A tryptophan lies exposed on the β-sheet of this target, a DUF3168 domain-containing protein from Alphaproteobacteria. Histidines and aliphatic side chains share the sheet with it, and charged residues line the rim. The binder is a helical miniprotein of 75 residues.

Target sequence: MELEVQKALRARLIGQSAVSELVPAAHILDTNQRPTPKPSIILGESQSVDEGTSIHRTRTRIFHTLHIWAREASLERAKAIGGAVRAAIATGRLELPQGLHCADLLVTSQRYMRDPDGEHSHGVLTVEILVTEARP

Starting binder: SREALRKARAYLEALMAAGDAFLANFYLWMLSLYMAESPELRRFIVDYLRERLPSASPEVAEAIRRFFRRRGIRS

The two are predicted to dock like this:
Amino acid sequence: MELEVQKALRARLIGQSAVSELVPAAHILDTNQRPTPKPSIILGESQSVDEGTSIHRTRTRIFHTLHIWAREASLERAKAIGGAVRAAIATGRLELPQGLHCADLLVTSQRYMRDPDGEHSHGVLTVEILVTEARP
Amino acid sequence: SREALRKARAYLEALMAAGDAFLANFYLWMLSLYMAESPELRRFIVDYLRERLPSASPEVAEAIRRFFRRRGIRS
């Protein structure tokens, strides 16, 4: 389920012009790599928390981290990208395969900071996704 | 590379001075990128973290221990 959610998040970001105009699809990455292209969005770590199971369905909340990396030390570009990402997440629920249903989707935190190297800036967003799955 | 080592040191120093768990986890996430770059950088970062763990603040130490557990690294 986490892999399917991550793929759906990437597809949403690539599919929104407000995001793709600021960050090319080739710079929206799901793996750590060096050198990292700039600007970039990196699909980071995720955590799943079970929120209860009925006899008919399961509920899992996923906390997925997105990283924004920009070359300048100013936070302006990182914040512009973060706003576009937030808007892309807000367009609707994710389309998930194989009996998975996205019941909720939102950005729940954003934090922007200058990198200690003095050359770059960073944004960290947390996306919360509530996924339900029918039990057999 | 020498640039990667310099940047990794900057993140290690920032991690040890981090004032909250969010910053500590962010710096550790950045360090994971450098660890993936080469076995030499990985060894340097892991050795640095092990050496400094006993003197780290409680928040930083817990972040480092959790980071190691998630990666199967003995502390």

All structures here are computed, and every effect comes from comparing modelled interfaces, with nothing measured.

The binder's second helix lies across the sheet, with F22 against the target's R111 and V124, F26 over M113, H122 and V124, W29 on I42 and H67, and M30 on that tryptophan, W69. The first helix meets the target loop running from D115 to E119. Around the edge, the binder's D20, E37 and R70 form salt bridges with the target's R111, R34 and E45, respectively. This is our initial working design.

The first design combines K7->R with W29->F and is predicted to be neutral. Arginine keeps the lysine's salt bridges to the target's D117 and E119, while the smaller ring at 29 stays on H67 but loses I42. Neither substitution is retained.

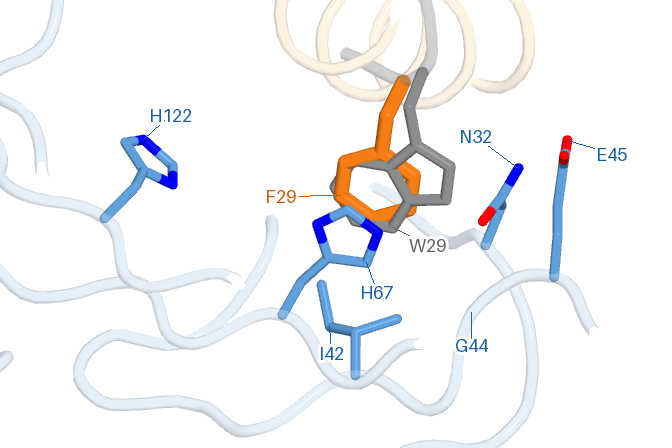
W29->F near the target's I42 and H67, with the old side chain in gray, the new one in orange and target residues in blue. Throughout, dashed lines are the polar contacts of just the one model drawn; the discussion ignores those that don't recur across predictions.

F22->W with W29->L is predicted to impair binding. The complex can no longer be modelled reliably, so the new contacts are unknown. Tryptophan may be too bulky for the spot by the target's R111 and V124, or leucine may cover I42 and H67 poorly.

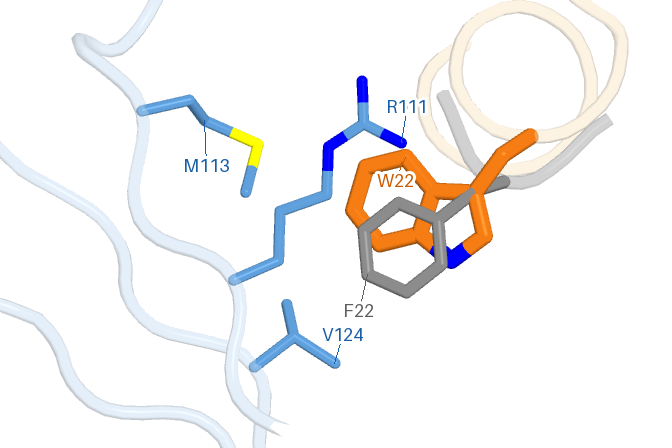
F22->W beside the target's R111, M113 and V124.

With K7->Q, W29->F and P39->E, the modelled interface is about as good as before. Glutamine gives up the salt bridges and only grazes the target's D117, which suggests that a positive charge at 7 is dispensable. F29 reaches both I42 and H67 this time, and position 39 stays clear of the target. The working design is unchanged.

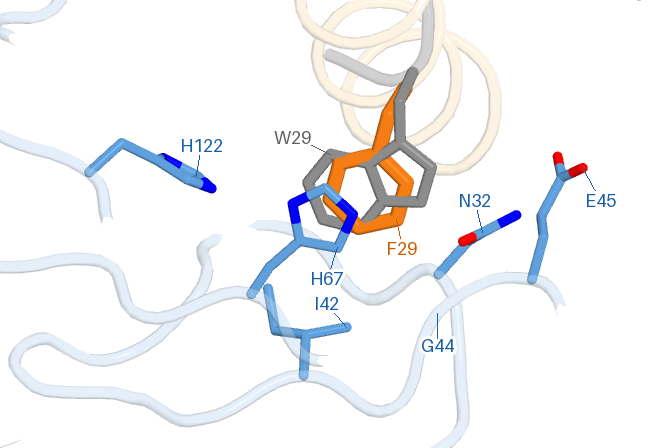
W29->F among the target's I42, G44, E45 and H67.

S32->A together with E37->S is expected to make little difference. The binder's residue 32 has no lasting contact in either form. Serine at 37 loses the salt bridge to the target's R34, so that pairing probably contributes little, as is common for charges exposed to water. Both are set aside.

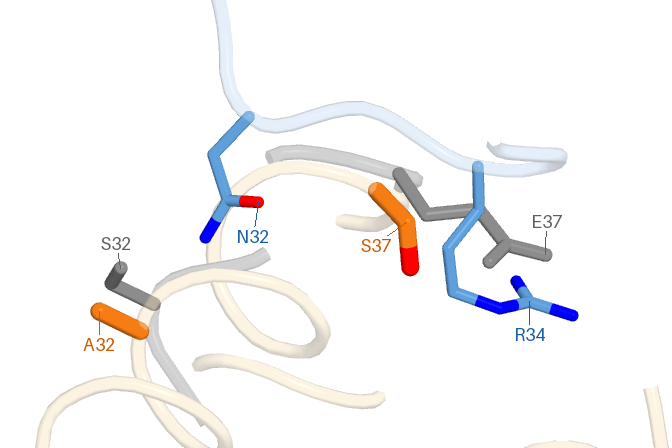
E37->S and S32->A, shown with the target's N32 and R34.

Y27->W on its own is predicted to improve binding. Both rings rest against the target's P116, and the binder's K7 now gains a salt bridge to D115. Proline stacks well on aromatic faces, and the broader indole plausibly seats this loop better. W27 enters the working design.

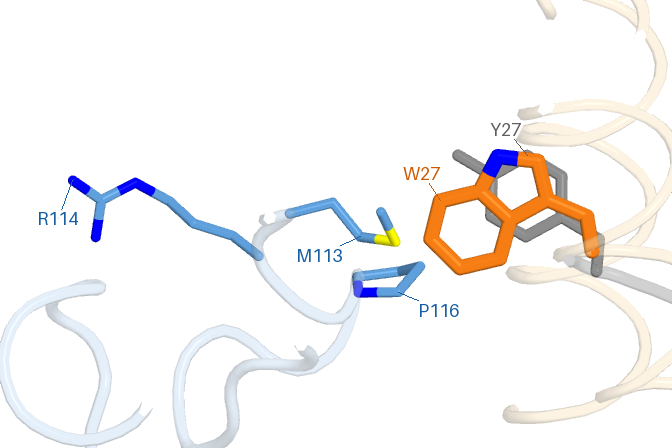
Y27->W next to the target's M113, R114 and P116.

A large predicted loss follows from D20->T, M30->K and Y34->F, and the binder's placement becomes uncertain. Threonine cannot form the salt bridge to the target's R111, and lysine puts a charge where methionine lay against W69 and H122. The tyrosine next to R34 loses only its hydroxyl. I suspect the lysine most, since burying a charge is costly, but the three are not separated.

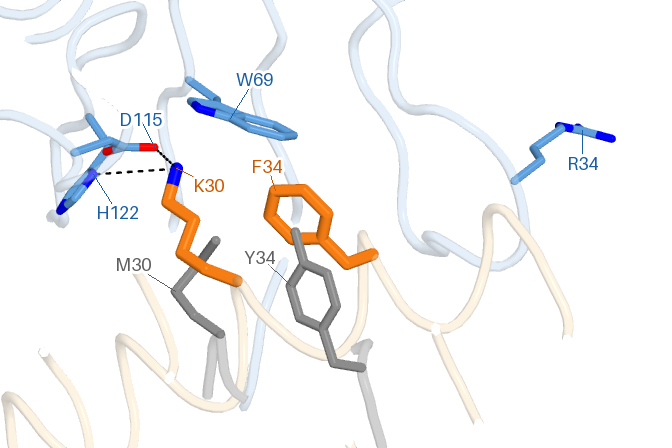
M30->K and Y34->F with the target's R34, W69, D115 and H122.

F26->V leaves the predicted binding essentially level. Valine still touches the target's H122 and V124 but falls short of M113. Its neighbours adjust: the binder's W27 picks up D115 and W29 picks up I42 and H122, while F22 loses M113 and K7 its bridges to D115 and D117. These shifts may cancel, and the working design keeps F26 for now.

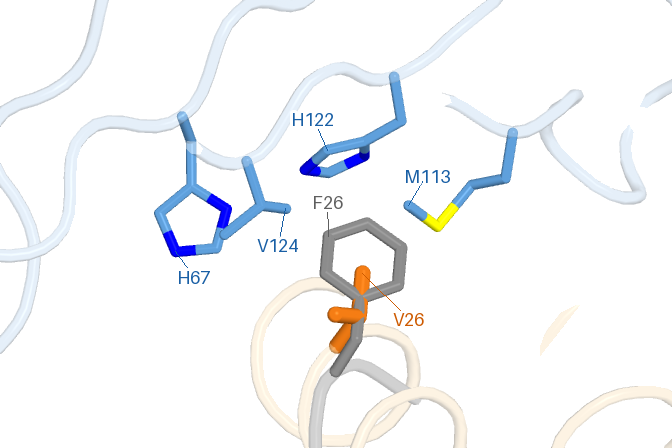
F26->V facing the target's H67, M113, H122 and V124.

When D20->Q, L33->S and Y34->M are made together, the modelled interface deteriorates sharply, with no dependable binding geometry. The acid opposite the target's R111 is gone, serine offers little of the surface that leucine laid against N32 and R34, and methionine replaces a ring that also leaned on R34. Any of these could be responsible.

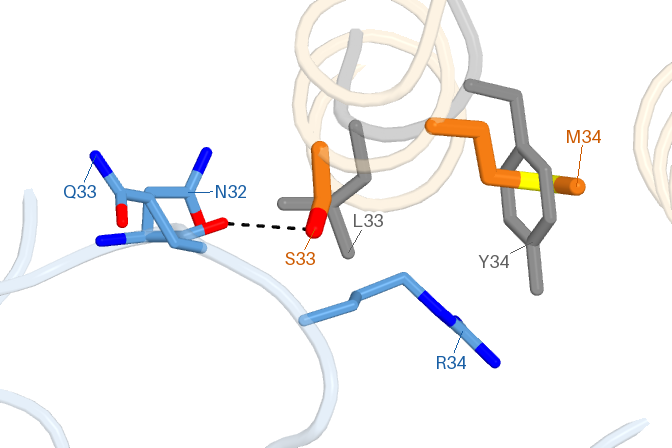
L33->S and Y34->M alongside the target's N32, Q33 and R34.

The combination K7->D, F22->H and L23->D is expected to hurt badly. Where the binder would sit is unclear, so we can only reason from the old contacts. Aspartate at 7 would face the target's acidic D115 and D117. Histidine and aspartate would also make the start of the second helix much more polar, just where F22 covered M113 and V124.

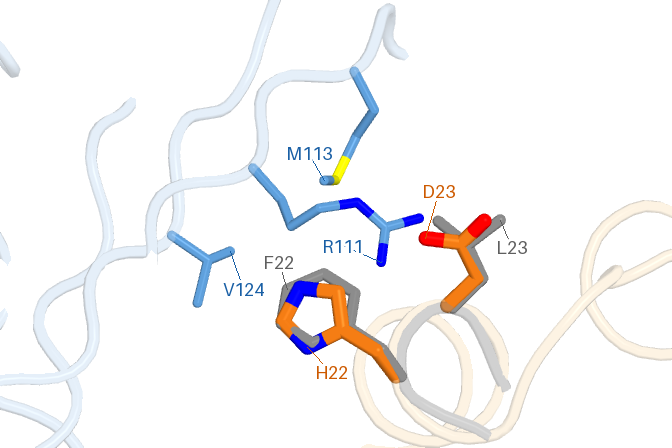
F22->H and L23->D by the target's R111, M113 and V124, with the variant laid onto the earlier design's pose.

K7->N plus M30->H is predicted to be strongly deleterious, again without a trustworthy model of the complex. Asparagine forfeits the salt bridges to the target's acidic loop, but glutamine did so earlier at no apparent cost. That points tentatively to position 30, where a rigid, polar imidazole may fit against W69 and H122 less well than a pliable methionine.

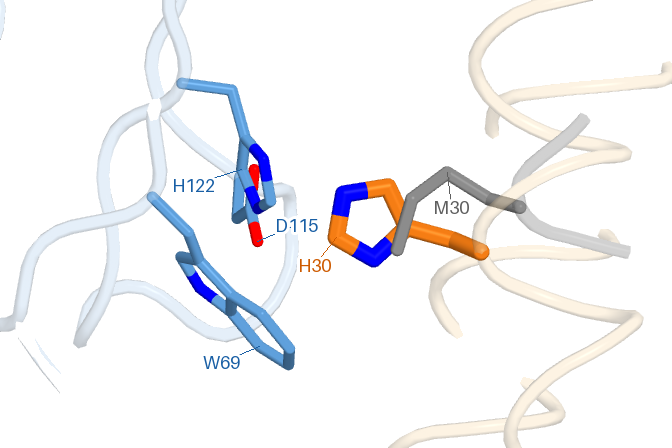
M30->H near the target's W69, D115 and H122.

The single substitution W29->S is predicted to impair binding. In the working design the indole lies against the target's N32 and H67, whereas serine makes no consistent contact at all. The likely cost is the surface left uncovered on this part of the sheet.

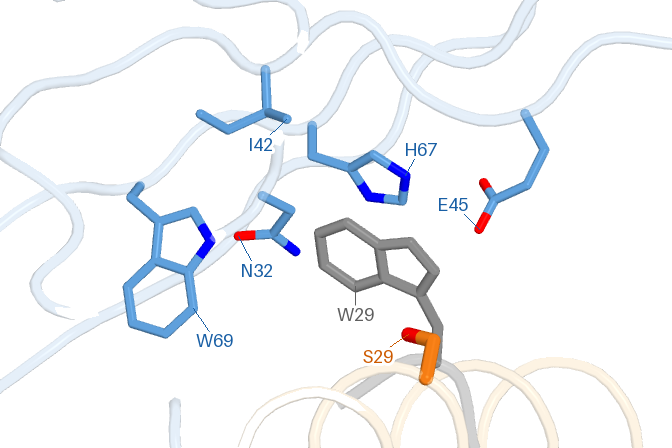
W29->S opposite the target's N32, I42, H67 and W69.

For A10->E, F22->S and L33->F the prediction is a heavy loss, and no convincing arrangement of the two chains emerges. The binder's A10 sat against the target's P116, where glutamate would add bulk and charge close to an acidic loop. Serine removes the ring from R111, M113 and V124, and phenylalanine might crowd N32 and R34. Their shares of the damage are unknown.

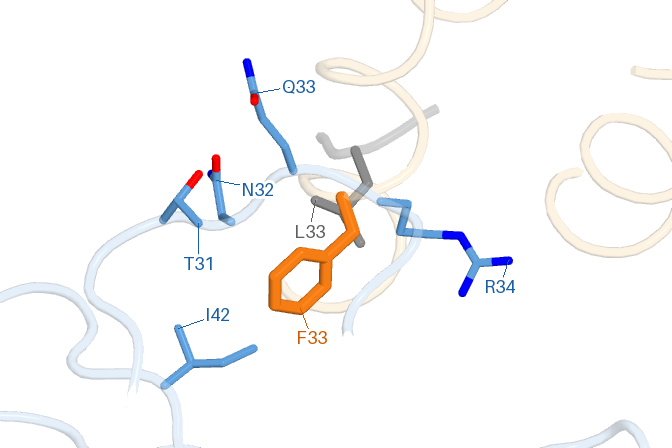
L33->F beside the target's N32, Q33 and R34.

Y11->G alone is expected to hurt severely, leaving the binding mode in doubt. The tyrosine hydrogen-bonds to the target's D115 and presses against both D115 and P116. Glycine can do neither and also tends to destabilize helices, so the binder may lose an anchor and some of the structure around it.

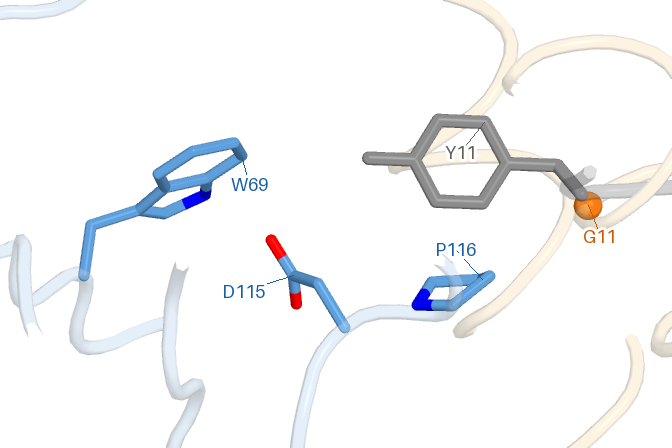
Y11->G with the target's W69, D115 and P116.

With D20->E, F26->V and W29->F, the modelled interface improves. Glutamate preserves the salt bridge to the target's R111, V26 sits on H122 and V124, and F29 trades N32 for I42 while holding H67. The binder's W27 gains D115 and its R70 pairs with E45, though K7 lets go of D115 and D117. V26 and F29 each appeared in neutral designs, so the gain could come from the longer acid or from the smaller side chains settling together. All three join the working design.

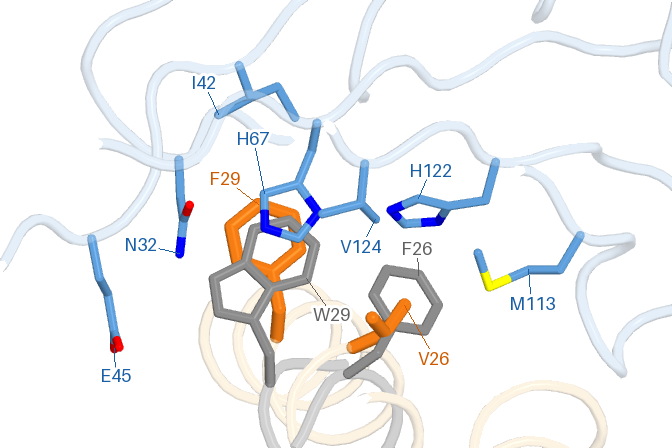
F26->V and W29->F over the target's I42, H67, M113, H122 and V124.

F22->V, V26->K and L33->I are together predicted to impair binding greatly, and the docking becomes unreliable. Lysine would bring a charge onto the target's H122 and V124, where both nonpolar residues tried were accepted. Valine at 22 probably cannot span R111, M113 and V124, and the effect of isoleucine beside N32 cannot be told apart.

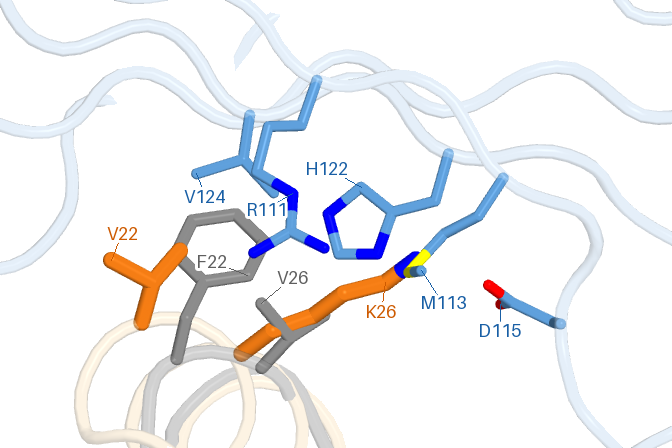
V26->K and F22->V with the target's R111, M113, H122 and V124.

Pairing K7->M with A36->R yields a large predicted gain. Methionine gives up the salt bridge to the target's E119, stays against D117 and extends to H120. Arginine, where alanine had no regular contact, lies along the target's N32 and hydrogen-bonds to its backbone. Elsewhere the binder's A10 meets D117, F29 reaches G44, R71 pairs with E45, and E3 no longer sits near the like-charged E119. Either substitution could carry the gain, and both pass into the working design.

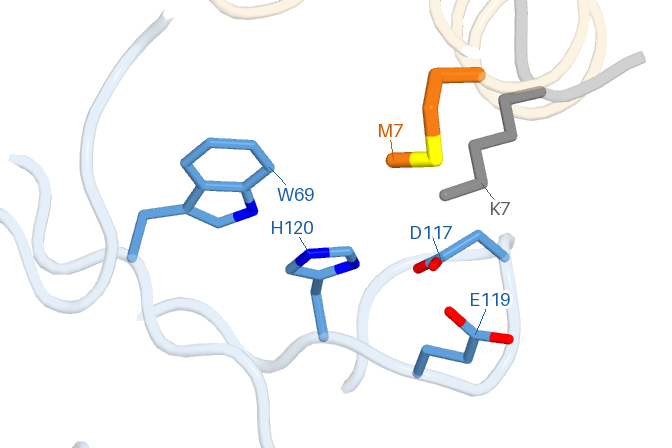
K7->M among the target's W69, D117, E119 and H120.

L5->R with R70->K is predicted to be deleterious. Position 5 stays off the target, and lysine at 70 keeps the salt bridge to the target's E45, so the direct contacts explain little. The binder's R71 does lose E45 and its M7 loses H120, perhaps reflecting a small shift in the helices.

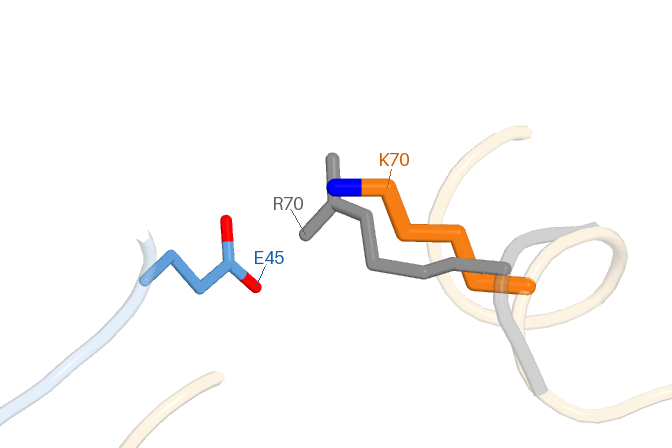
R70->K across from the target's E45.

F29->E is expected to hurt a great deal. Glutamate makes hydrogen bonds to the target's H67 and the backbone of E45, but it abandons I42 and brings its charge close to that of E45. Repulsion and the cost of stripping water from a carboxylate presumably outweigh the new bonds.

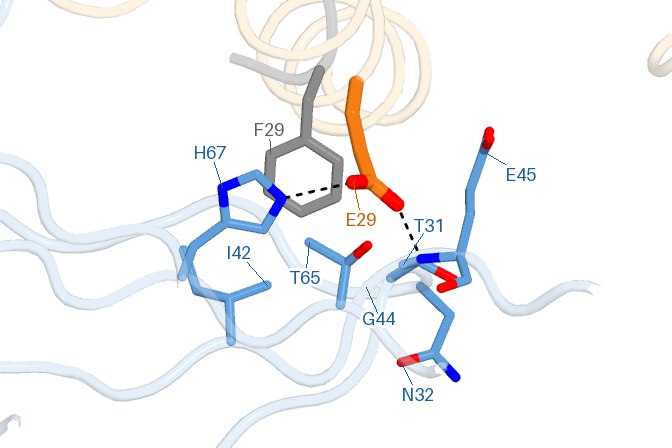
F29->E amid the target's I42, G44, E45 and H67.

After W27->M and S32->T, the modelled interface deteriorates markedly. Methionine keeps the target's M113 and P116 but loses D115, and the binder's residue 32 still makes no stable contact. Although L23 gains M113, the helix seems to loosen, as F22 leaves M113, V26 leaves V124 and F29 leaves G44. Losing the indole is the likelier cause, given its earlier benefit, though threonine, a poor helix former, may contribute.

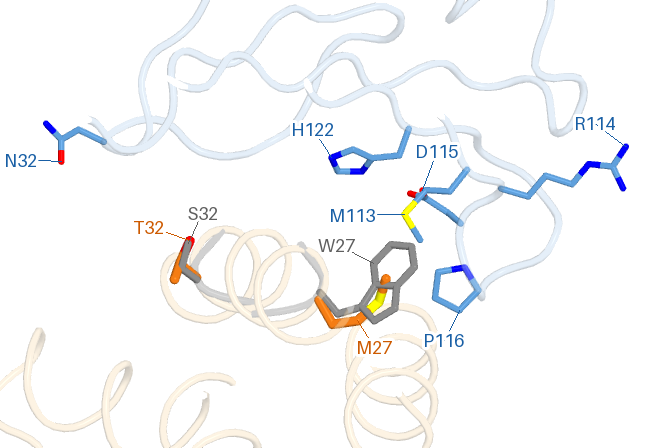
W27->M and S32->T with the target's N32, M113, D115 and P116.

The best design overall therefore carries K7->M, D20->E, F26->V, Y27->W, W29->F and A36->R. It is predicted to bind far better than the starting design, and its interface is modelled with confidence.

Final binder: SREALRMARAYLEALMAAGEAFLANVWLFMLSLYMRESPELRRFIVDYLRERLPSASPEVAEAIRRFFRRRGIRS

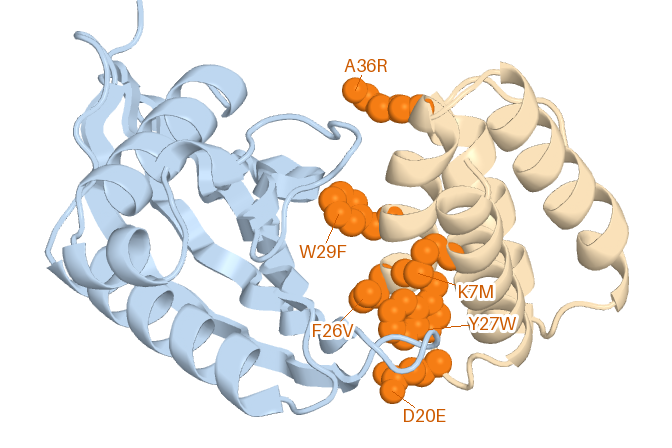
The whole final complex, with the target in pale blue, the binder in pale orange and the side chains that differ from the start as orange spheres.

For this target, the predictions favor a largely nonpolar helix across the sheet and aromatic rings against the loop at D115 and P116. The clearest evidence, from single substitutions, supports the binder's Y11, hydrogen-bonded to D115 and finally also to W69, its W27 on P116, and an aromatic at 29 over I42 and H67. Position 26 accepts either valine or phenylalanine. F22 on the target's R111, M113 and V124, and M30 on W69 and H122, look worth keeping, as does the binder's L33, although these were only changed in combinations.

At the rim, the predictions favor an acid at binder position 20 for the target's R111, arginines at 70 and 71 for E45, and the pair of M7 reaching H120 and R36 bonding to the backbone of N32. Salt bridges from positions 7 and 37 appear optional. They argue against glycine at 11, against serine or an acid at 29 and, less directly, against polar or charged side chains at 22 and 30 or lysine at 26.